Minibinder against a bacterial rubrerythrin-type domain: what each mutation does at the interface

The target is a rubrerythrin diiron-binding domain-containing protein from Bacteria: MDGKEVLYMLAEHEKVIGDFYRALSRCFPDRRQFWERIADEEYVHRDAVLSLLEPLENGAIRFTGRFNKTAITTSLNFVKARTAAAEAGTIQQAEAFATAASIEASLLERMGFDAFAGDADELQRVKDKLLRETRLHHTMIVTEKDRANMK
The binder is an 81-residue minibinder, and its starting sequence is: SRRRARRAERRFDRALRRLEREGILTPEEVEEIRRRVARIAPELERELEGVEGDDENADAVAAAILFPILMIFLWAAGRNR

Predicted starting complex, target first:
Amino acid sequence: MDGKEVLYMLAEHEKVIGDFYRALSRCFPDRRQFWERIADEEYVHRDAVLSLLEPLENGAIRFTGRFNKTAITTSLNFVKARTAAAEAGTIQQAEAFATAASIEASLLERMGFDAFAGDADELQRVKDKLLRETRLHHTMIVTEKDRANMK
Amino acid sequence: SRRRARRAERRFDRALRRLEREGILTPEEVEEIRRRVARIAPELERELEGVEGDDENADAVAAAILFPILMIFLWAAGRNR
């Protein structure tokens, strides 16, 4: 895969995660705003990743060759399967929280967007945004799960 | 819920063995994943105690809890190969 293909695949990963959270907002109307907010932020993450296309094409950043297609494909398949379960109405709330926390924990293991390197401020800003907001999403999901369990 | 946790751990271990046979995970990576799963076994039991419904729902929750452990090693495998 070349760097452009990798960038699109990383962006698609964020979009697919957003789609999962959007499906959860429809399944759990008492938490609609909670899931919709996180979904919207994943779409912002997709757009942030896509914003790196121009600096990649003009040489301000470069593909390092560090990309795990098996890991991203495994994650895409997992998330798509959970989205299908949500759309079919077969996902329970406990599974939804566990799945969401798992997705965010897995994103944290993507290790700071190692696929690209360069001195461009845009790259560092995207890396920092994704890391910070993924940590926040994980915390939000775990906190909301704990609140739901207290009932 | 101990029964549910042990069932989930067996299913997860079968998946690990398949990934090892396919060359996706090394034997060393499989052993480290097993160690991490063992460390979270009490938490897995607690999470499954609150799960309503049948064994299929419990299996889905358990799979979701165990998934990030697998992903740690899949992400790492791409860097070392």

The site is mostly helical. One stretch of the target runs from Thr70 to Phe78 and another from Ala94 to Arg110, with loop residues Arg66, Phe67, Asn68, Gln92 and Phe113 at the edges. The binder's helix 3 does most of the work: its Ala64, Phe67, Pro68, Met71, Leu74 and Trp75 lie against both stretches. Its Glu47, on helix 2, forms a salt bridge with target Lys145. Everything below, structures and outcomes alike, is computed; nothing has been measured. Mutation codes always refer to the binder.

The first design carries I24L, R36E, N57Q and I72P. The four together are predicted to be strongly harmful, and the starting design remains the running best. Before the change, Ile24 touches target Thr70, Asn57 touches Gln92 and Ile72 lies on Glu109, while Arg36 has no steady partner. Afterwards the model settles on no reliable pose, so there are no new contacts to read. Proline in the middle of a helix is a likely culprit, since it disrupts helical hydrogen bonding, but the mutations aren't separated.

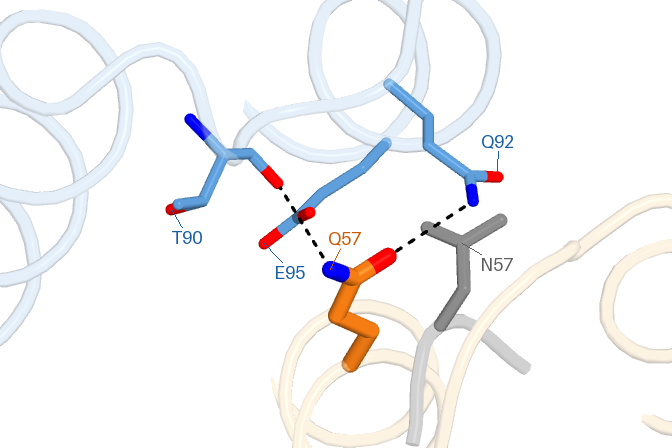
Close-up of N57Q near target Thr90, Gln92 and Glu95, with the old side chain gray, the new one orange and the target blue. Only one of the repeated predictions is pictured each time, with dashes for its possible hydrogen bonds; the discussion ignores those that don't recur across predictions.

Next come I24V, M71Q, I72K and R79L, starting again from the original. This set is predicted to boost binding, so all four are carried forward. On helix 3, Gln71 now hydrogen-bonds to the backbone of target Ala71 and still touches Ser106, while Lys72 keeps its contact with Glu109 and adds a salt bridge. In the loop after the helix, Arg79 gives up a salt bridge with Asp114, and Leu79 rests on Arg66 and Phe113 instead. Val24 has only a faint contact with Thr70. The opposite charges of Lys72 and Glu109 probably help, though the gain belongs to the set.

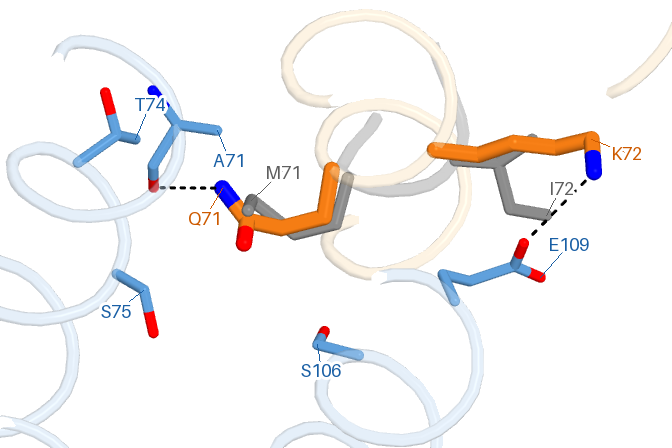
Close-up of M71Q and I72K beside target Ala71, Thr74, Ser75, Ser106 and Glu109.

N57H, P68Q, Q71S and W75L form the next design. The modelled interface deteriorates, and the running best stands. His57 and Gln68 keep the contacts of the residues they replace, but Ser71 loses the hydrogen bond to Ala71 and only grazes Ser106. Leu75 no longer reaches target Asn68, Ile72 or Phe113, which Trp75 touched. Leucine is smaller and lacks the aromatic surface, which may account for part of the loss.

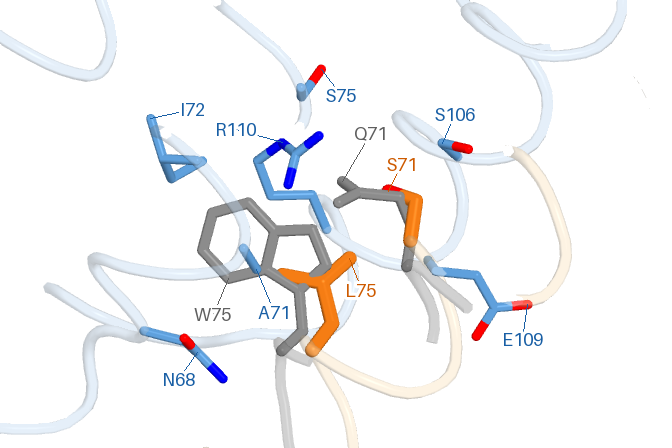
Close-up of W75L and Q71S, with target Asn68, Ala71, Ile72, Ser75, Ser106, Glu109 and Arg110.

Then E47Q, N57D and L79F are tried on the running best. Together they are computed to be unfavorable, and none is kept. Gln47 has no steady contact where Glu47 paired with target Lys145, and Asp57 loses Gln92. Phe79 still lies on Arg66 and Phe113, so the larger ring adds no new partner. Glutamine has no charge to offer a lysine, which is one plausible reason for the drop.

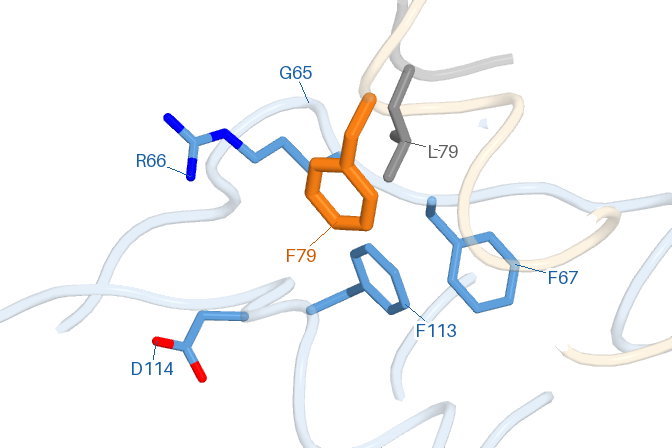
Close-up of L79F near target Gly65, Arg66, Phe67, Phe113 and Asp114.

F67V, P68L and Q71H all fall on the helix 3 face. The trio is predicted to diminish binding by a large margin, and the running best is unchanged. It had Phe67 against target Thr74, Ser75 and Phe78, Pro68 against Ser102 and Ala105, and Gln71 bonded to the Ala71 backbone. The new model gives no dependable pose. Valine fills much less space than phenylalanine, so a poorly filled center is a reasonable guess, but the other two changes could matter as much.

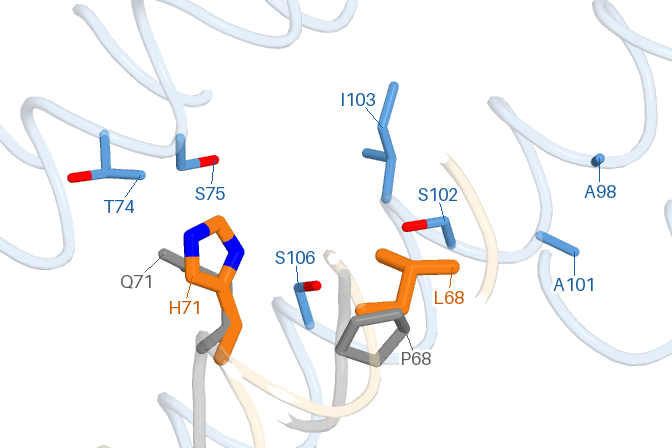
Q71H and P68L, with the variant laid onto the earlier design's pose, near target Thr74, Ser75, Ala98, Ala101, Ser102, Ile103 and Ser106.

A38E, G50F and N57S come next, on helix 2 and the start of helix 3. The modelled interface improves, and these three join the running best. Position 50 had no partner as glycine; Phe50 now lies against target Asn149. Ser57 touches Gln92 less than Asn57 did, while the backbone of nearby Glu52 gains a hydrogen bond to that same Gln92. Glu38 contacts nothing. The added surface of Phe50 may be what helps, but no variant isolates it.

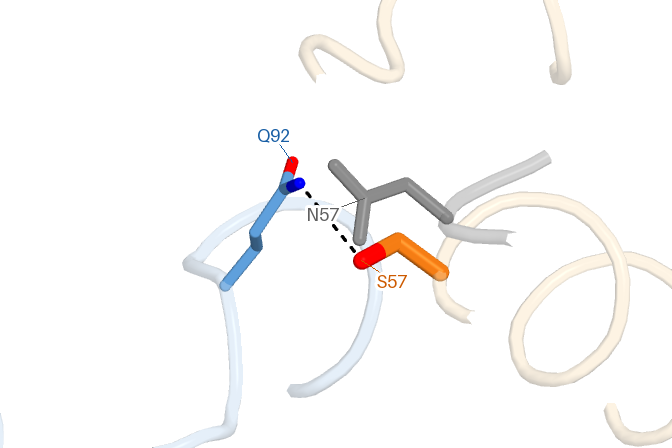
Close-up of N57S beside target Gln92.

The following design combines F50E, P68N and Q71T. It is predicted to be badly harmful, so the running best keeps Phe50, Pro68 and Gln71. Glu50 loses Asn149. Asn68 and Thr71 do form hydrogen bonds, to the Ser102 backbone and to Ser106, yet the bond to Ala71 goes, as does the salt bridge between Lys72 and Glu109. New polar bonds evidently don't make up for what is lost, though the contacts can't say which loss weighs most.

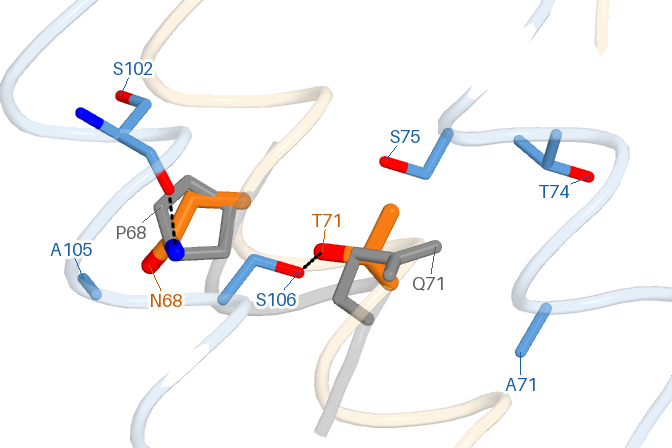
Close-up of P68N and Q71T near target Ala71, Thr74, Ser75, Ser102, Ala105 and Ser106.

With G53V, A60Y and F67W, side chains get larger at three places. The result is computed to be highly unfavorable, and the running best holds. Oddly, contacts are gained: Val53 reaches target Gln92, and Tyr60 touches Arg82 as well as Glu95. Trp67 stays on Ser75 and Phe78 but trades Thr74 for Ser102 and Ser106. Crowding from the extra bulk is a possible explanation, not one the contacts prove.

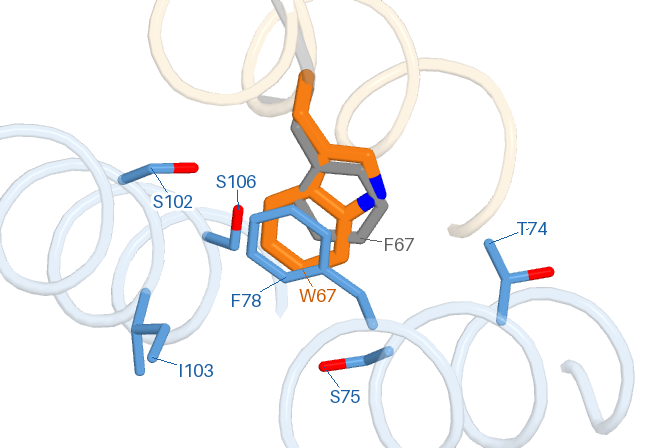
Close-up of F67W among target Thr74, Ser75, Phe78, Ser102, Ile103 and Ser106.

E52S, A64V, L74I and G78Y are now made together. They are predicted to diminish binding severely, and the running best is retained. In it, Ala64 sits on target Ala98 with its backbone bonded to Ser102, and Leu74 lies on Ala71 and Thr74 with its backbone bonded to Asn68. The new design has no trustworthy pose. Valine is bulkier than alanine, which could matter where the helices run close, but any of the four may be to blame.

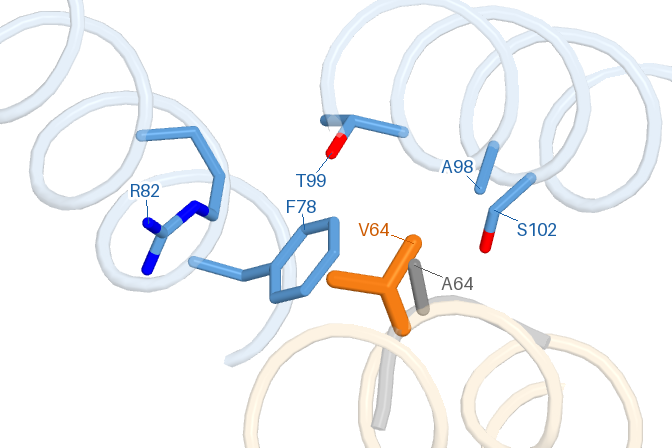
Close-up of A64V near target Phe78, Arg82, Ala98, Thr99 and Ser102.

L19F, E52K and A62G follow. This design is predicted to be helpful, and all three mutations are carried forward. The contacts explain little of it: Phe19, on helix 1, only brushes target Thr70 and Thr74, Gly62 touches nothing, and Lys52 keeps the backbone hydrogen bond to Gln92 that Glu52 had. Ala76 also gains a contact with Phe113.

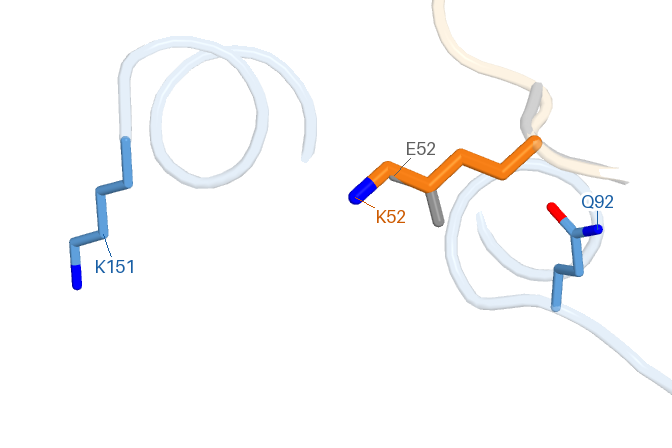
Close-up of E52K with target Gln92 and Lys151.

On this new running best, S57R, A60W, I65L and L79E are tried. The modelled interface deteriorates, and none is kept. Arg57 looks good on paper, with a salt bridge to target Glu95 and a bond to the Thr90 backbone. Trp60, however, loses Glu95 and the backbone bond to Arg82. Glu79 pairs with Arg110 but leaves Arg66 and Phe113 and comes near Asp114, a like charge that probably repels it. Leu65, like Ile65, has no steady contact.

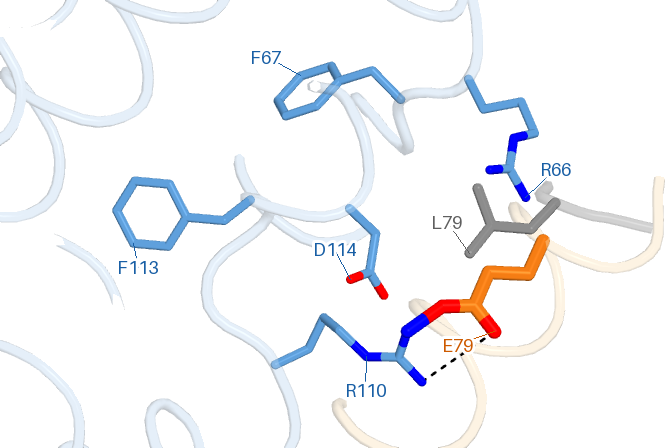
Close-up of L79E near target Arg66, Phe67, Arg110, Phe113 and Asp114.

R14A, A15Q and R36E sit on helices 1 and 2, away from steady target contacts. They are predicted to be harmless: the design comes out level with the running best, which stays as it was. None of the three positions gains a partner. The Lys72 salt bridge and the contacts of Trp75 and Ala76 with target Phe113 drop out of this model without a visible cost, a reminder that single contacts are imperfect guides.

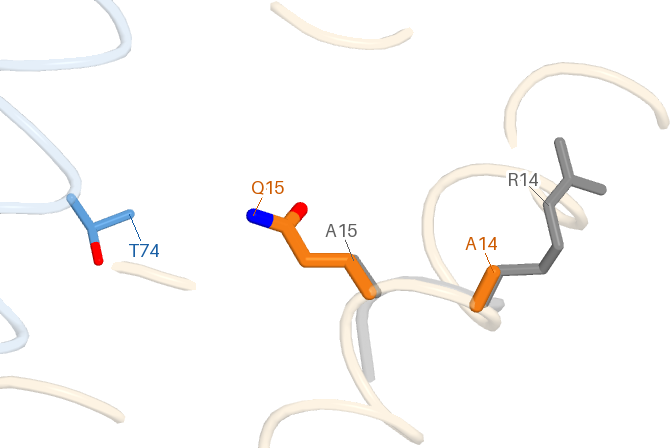
Close-up of A15Q and R14A near target Thr74.

V51I, A64G and F67N make up the next design. It is computed to be very unfavorable, and the running best remains. Asn67 keeps target Phe78 and bonds to Ser106 but loses Thr74 and Ser75; Gly64 keeps its backbone bond to Ser102 but loses Ala98. The whole binder shifts, breaking the Glu47–Lys145 salt bridge and freeing Phe50 from Asn149. A small polar side chain probably can't replace the phenylalanine ring here, although Gly64 may contribute.

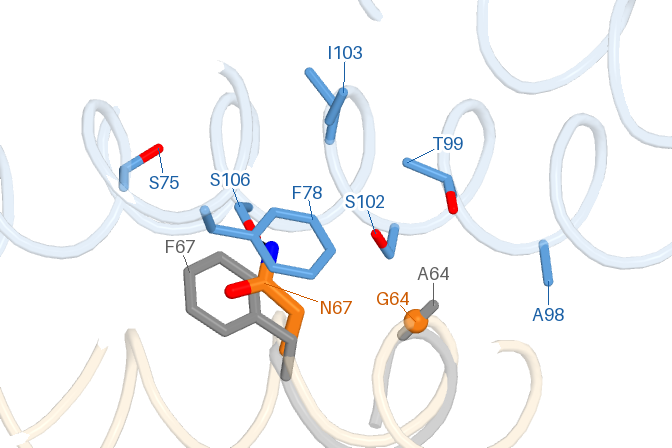
Close-up of F67N and A64G with target Ser75, Phe78, Ala98, Thr99, Ser102, Ile103 and Ser106.

Q71F, W75F and L79R are next. Their combined effect is predicted to be strongly harmful, so they are dropped. Phe71 touches more of the target, including Ser75 and Glu109, but gives up the hydrogen bond to the Ala71 backbone. Phe75 keeps most of tryptophan's partners, and Arg79 keeps Phe113 but loses Arg66. Putting arginine near Arg66 and Arg110 brings like charges together, a likely handicap.

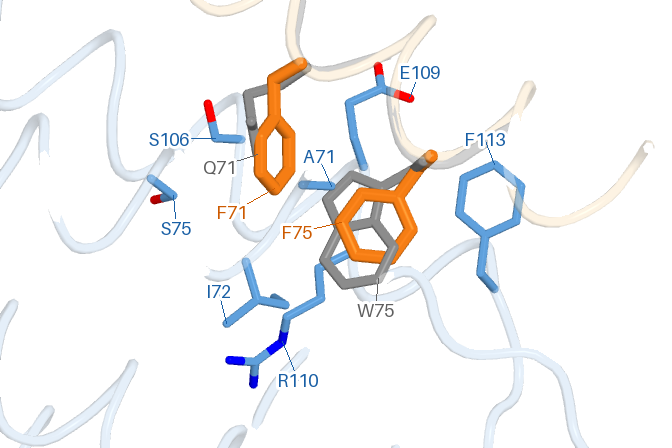
Close-up of W75F and Q71F among target Ala71, Ile72, Ser75, Ser106, Glu109, Arg110 and Phe113.

L74R, A76G and A77Q alter the end of helix 3. Binding is predicted to fall sharply, and the running best survives. Arg74 loses the backbone bond to target Asn68 and the contact with Ala71, keeping only a light touch on Thr70 and Thr74. Gly76 loses Phe113, and Gln77 finds no partner. A long charged side chain is a poor swap for leucine in a packed spot, which may be the main problem.

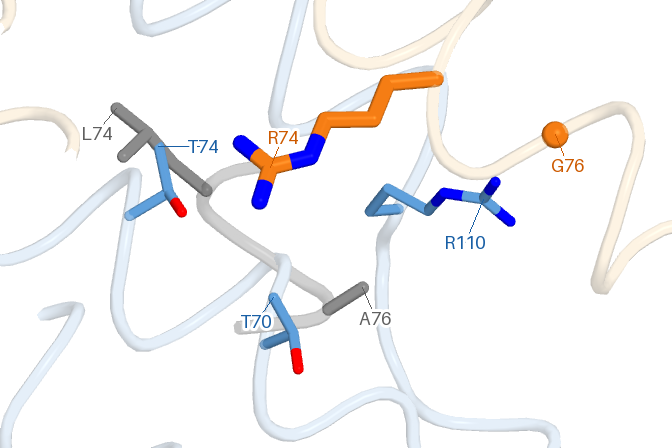
L74R and A76G near target Thr70, Thr74 and Arg110, with the old binder laid onto the new pose.

F19L, K72R, W75F and L79R come as a group. The design is computed to be far less favorable than the running best, which is kept. Arg72 holds both the contact and the salt bridge with target Glu109, so position 72 shows no visible fault. Phe75 loses Asn68 and Phe113, Arg79 loses all steady contact, and Leu19 loses its light touches. Phenylalanine is smaller than tryptophan, which could explain the lost reach.

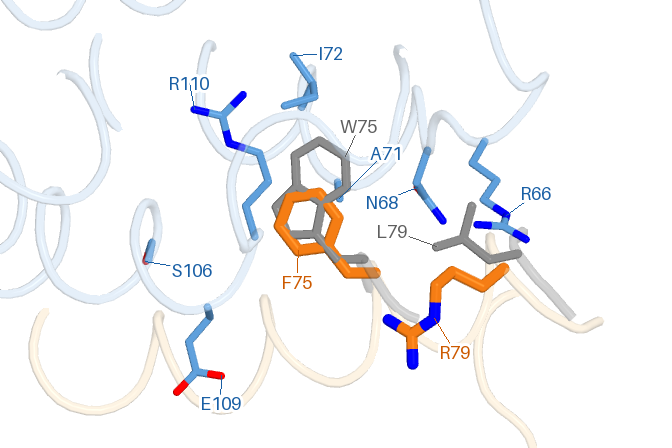
Close-up of W75F and L79R near target Arg66, Asn68, Ala71, Ile72, Ser106, Glu109 and Arg110.

F67T, P68Q and L74T return to the center of helix 3. Together they are predicted to be severely harmful, and the running best is untouched. No credible pose emerges, so the contacts of Phe67, Pro68 and Leu74 have no counterparts to compare. Two threonines in place of larger hydrophobic residues probably leave too little nonpolar surface.

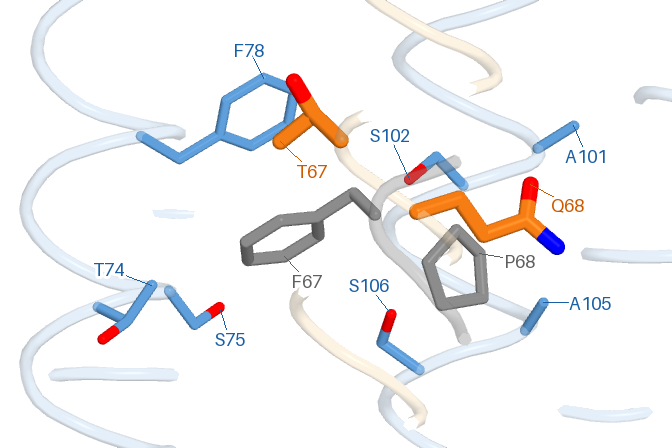
Close-up of F67T and P68Q with target Thr74, Ser75, Phe78, Ala101, Ser102, Ala105 and Ser106.

F50I, K52R, A76E and L79V are the last set. They are predicted to be harmless taken together, with no clear change, so the running best is not replaced. Yet contacts thin out: Ile50 and Arg52 only lightly touch target Asn149 and Gln92, Glu76 loses Phe113, and Val79 keeps a trace of Arg66. Val61 gains Ala98. The contacts don't explain why the losses cost so little.

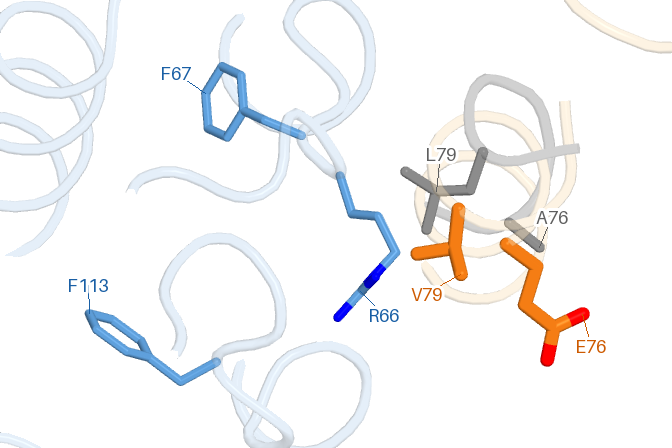
Close-up of L79V and A76E near target Arg66, Phe67 and Phe113.

The overall best is therefore the design that took in L19F, E52K and A62G on top of the two earlier improved sets, and it is predicted to bind far better than the start: SRRRARRAERRFDRALRRFEREGVLTPEEVEEIRRRVERIAPELERELEFVKGDDESADAVGAAILFPILQKFLWAAGLNR

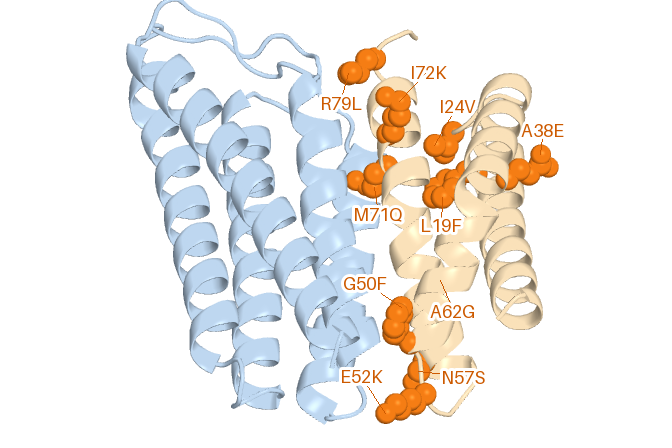
The whole final complex, target pale blue and binder pale orange, with the side chains that differ from the start as orange spheres.

So what does this target want from a binder? The predictions favor a helix 3 with a large aromatic at 67, facing target Thr74, Ser75, Phe78 and Ser106; valine, threonine, asparagine and even tryptophan all appear in much weaker designs. They favor proline at 68, leucine at 74 and tryptophan at 75, and every design that changes one of these does worse. Alanine suits 64, where both valine and glycine appear in failures, and 60, where tyrosine and tryptophan do. At 71, glutamine, able to bond to the Ala71 backbone, outlasts serine, threonine, histidine and phenylalanine. At 72, a positive charge facing Glu109 looks useful, and proline is best avoided.

The edges are more forgiving. Position 79 favors a modest hydrophobic: leucine is kept and valine is tolerated in its set, while glutamate and arginine go with losses. At 50, phenylalanine or isoleucine seems acceptable and glutamate doesn't. Glu47 is worth keeping for Lys145. At 57, serine is the one that stays, though a larger side chain there can make more contacts. Nearly all of this comes from mutations made in groups, so treat each position as a strong hint, not a settled rule.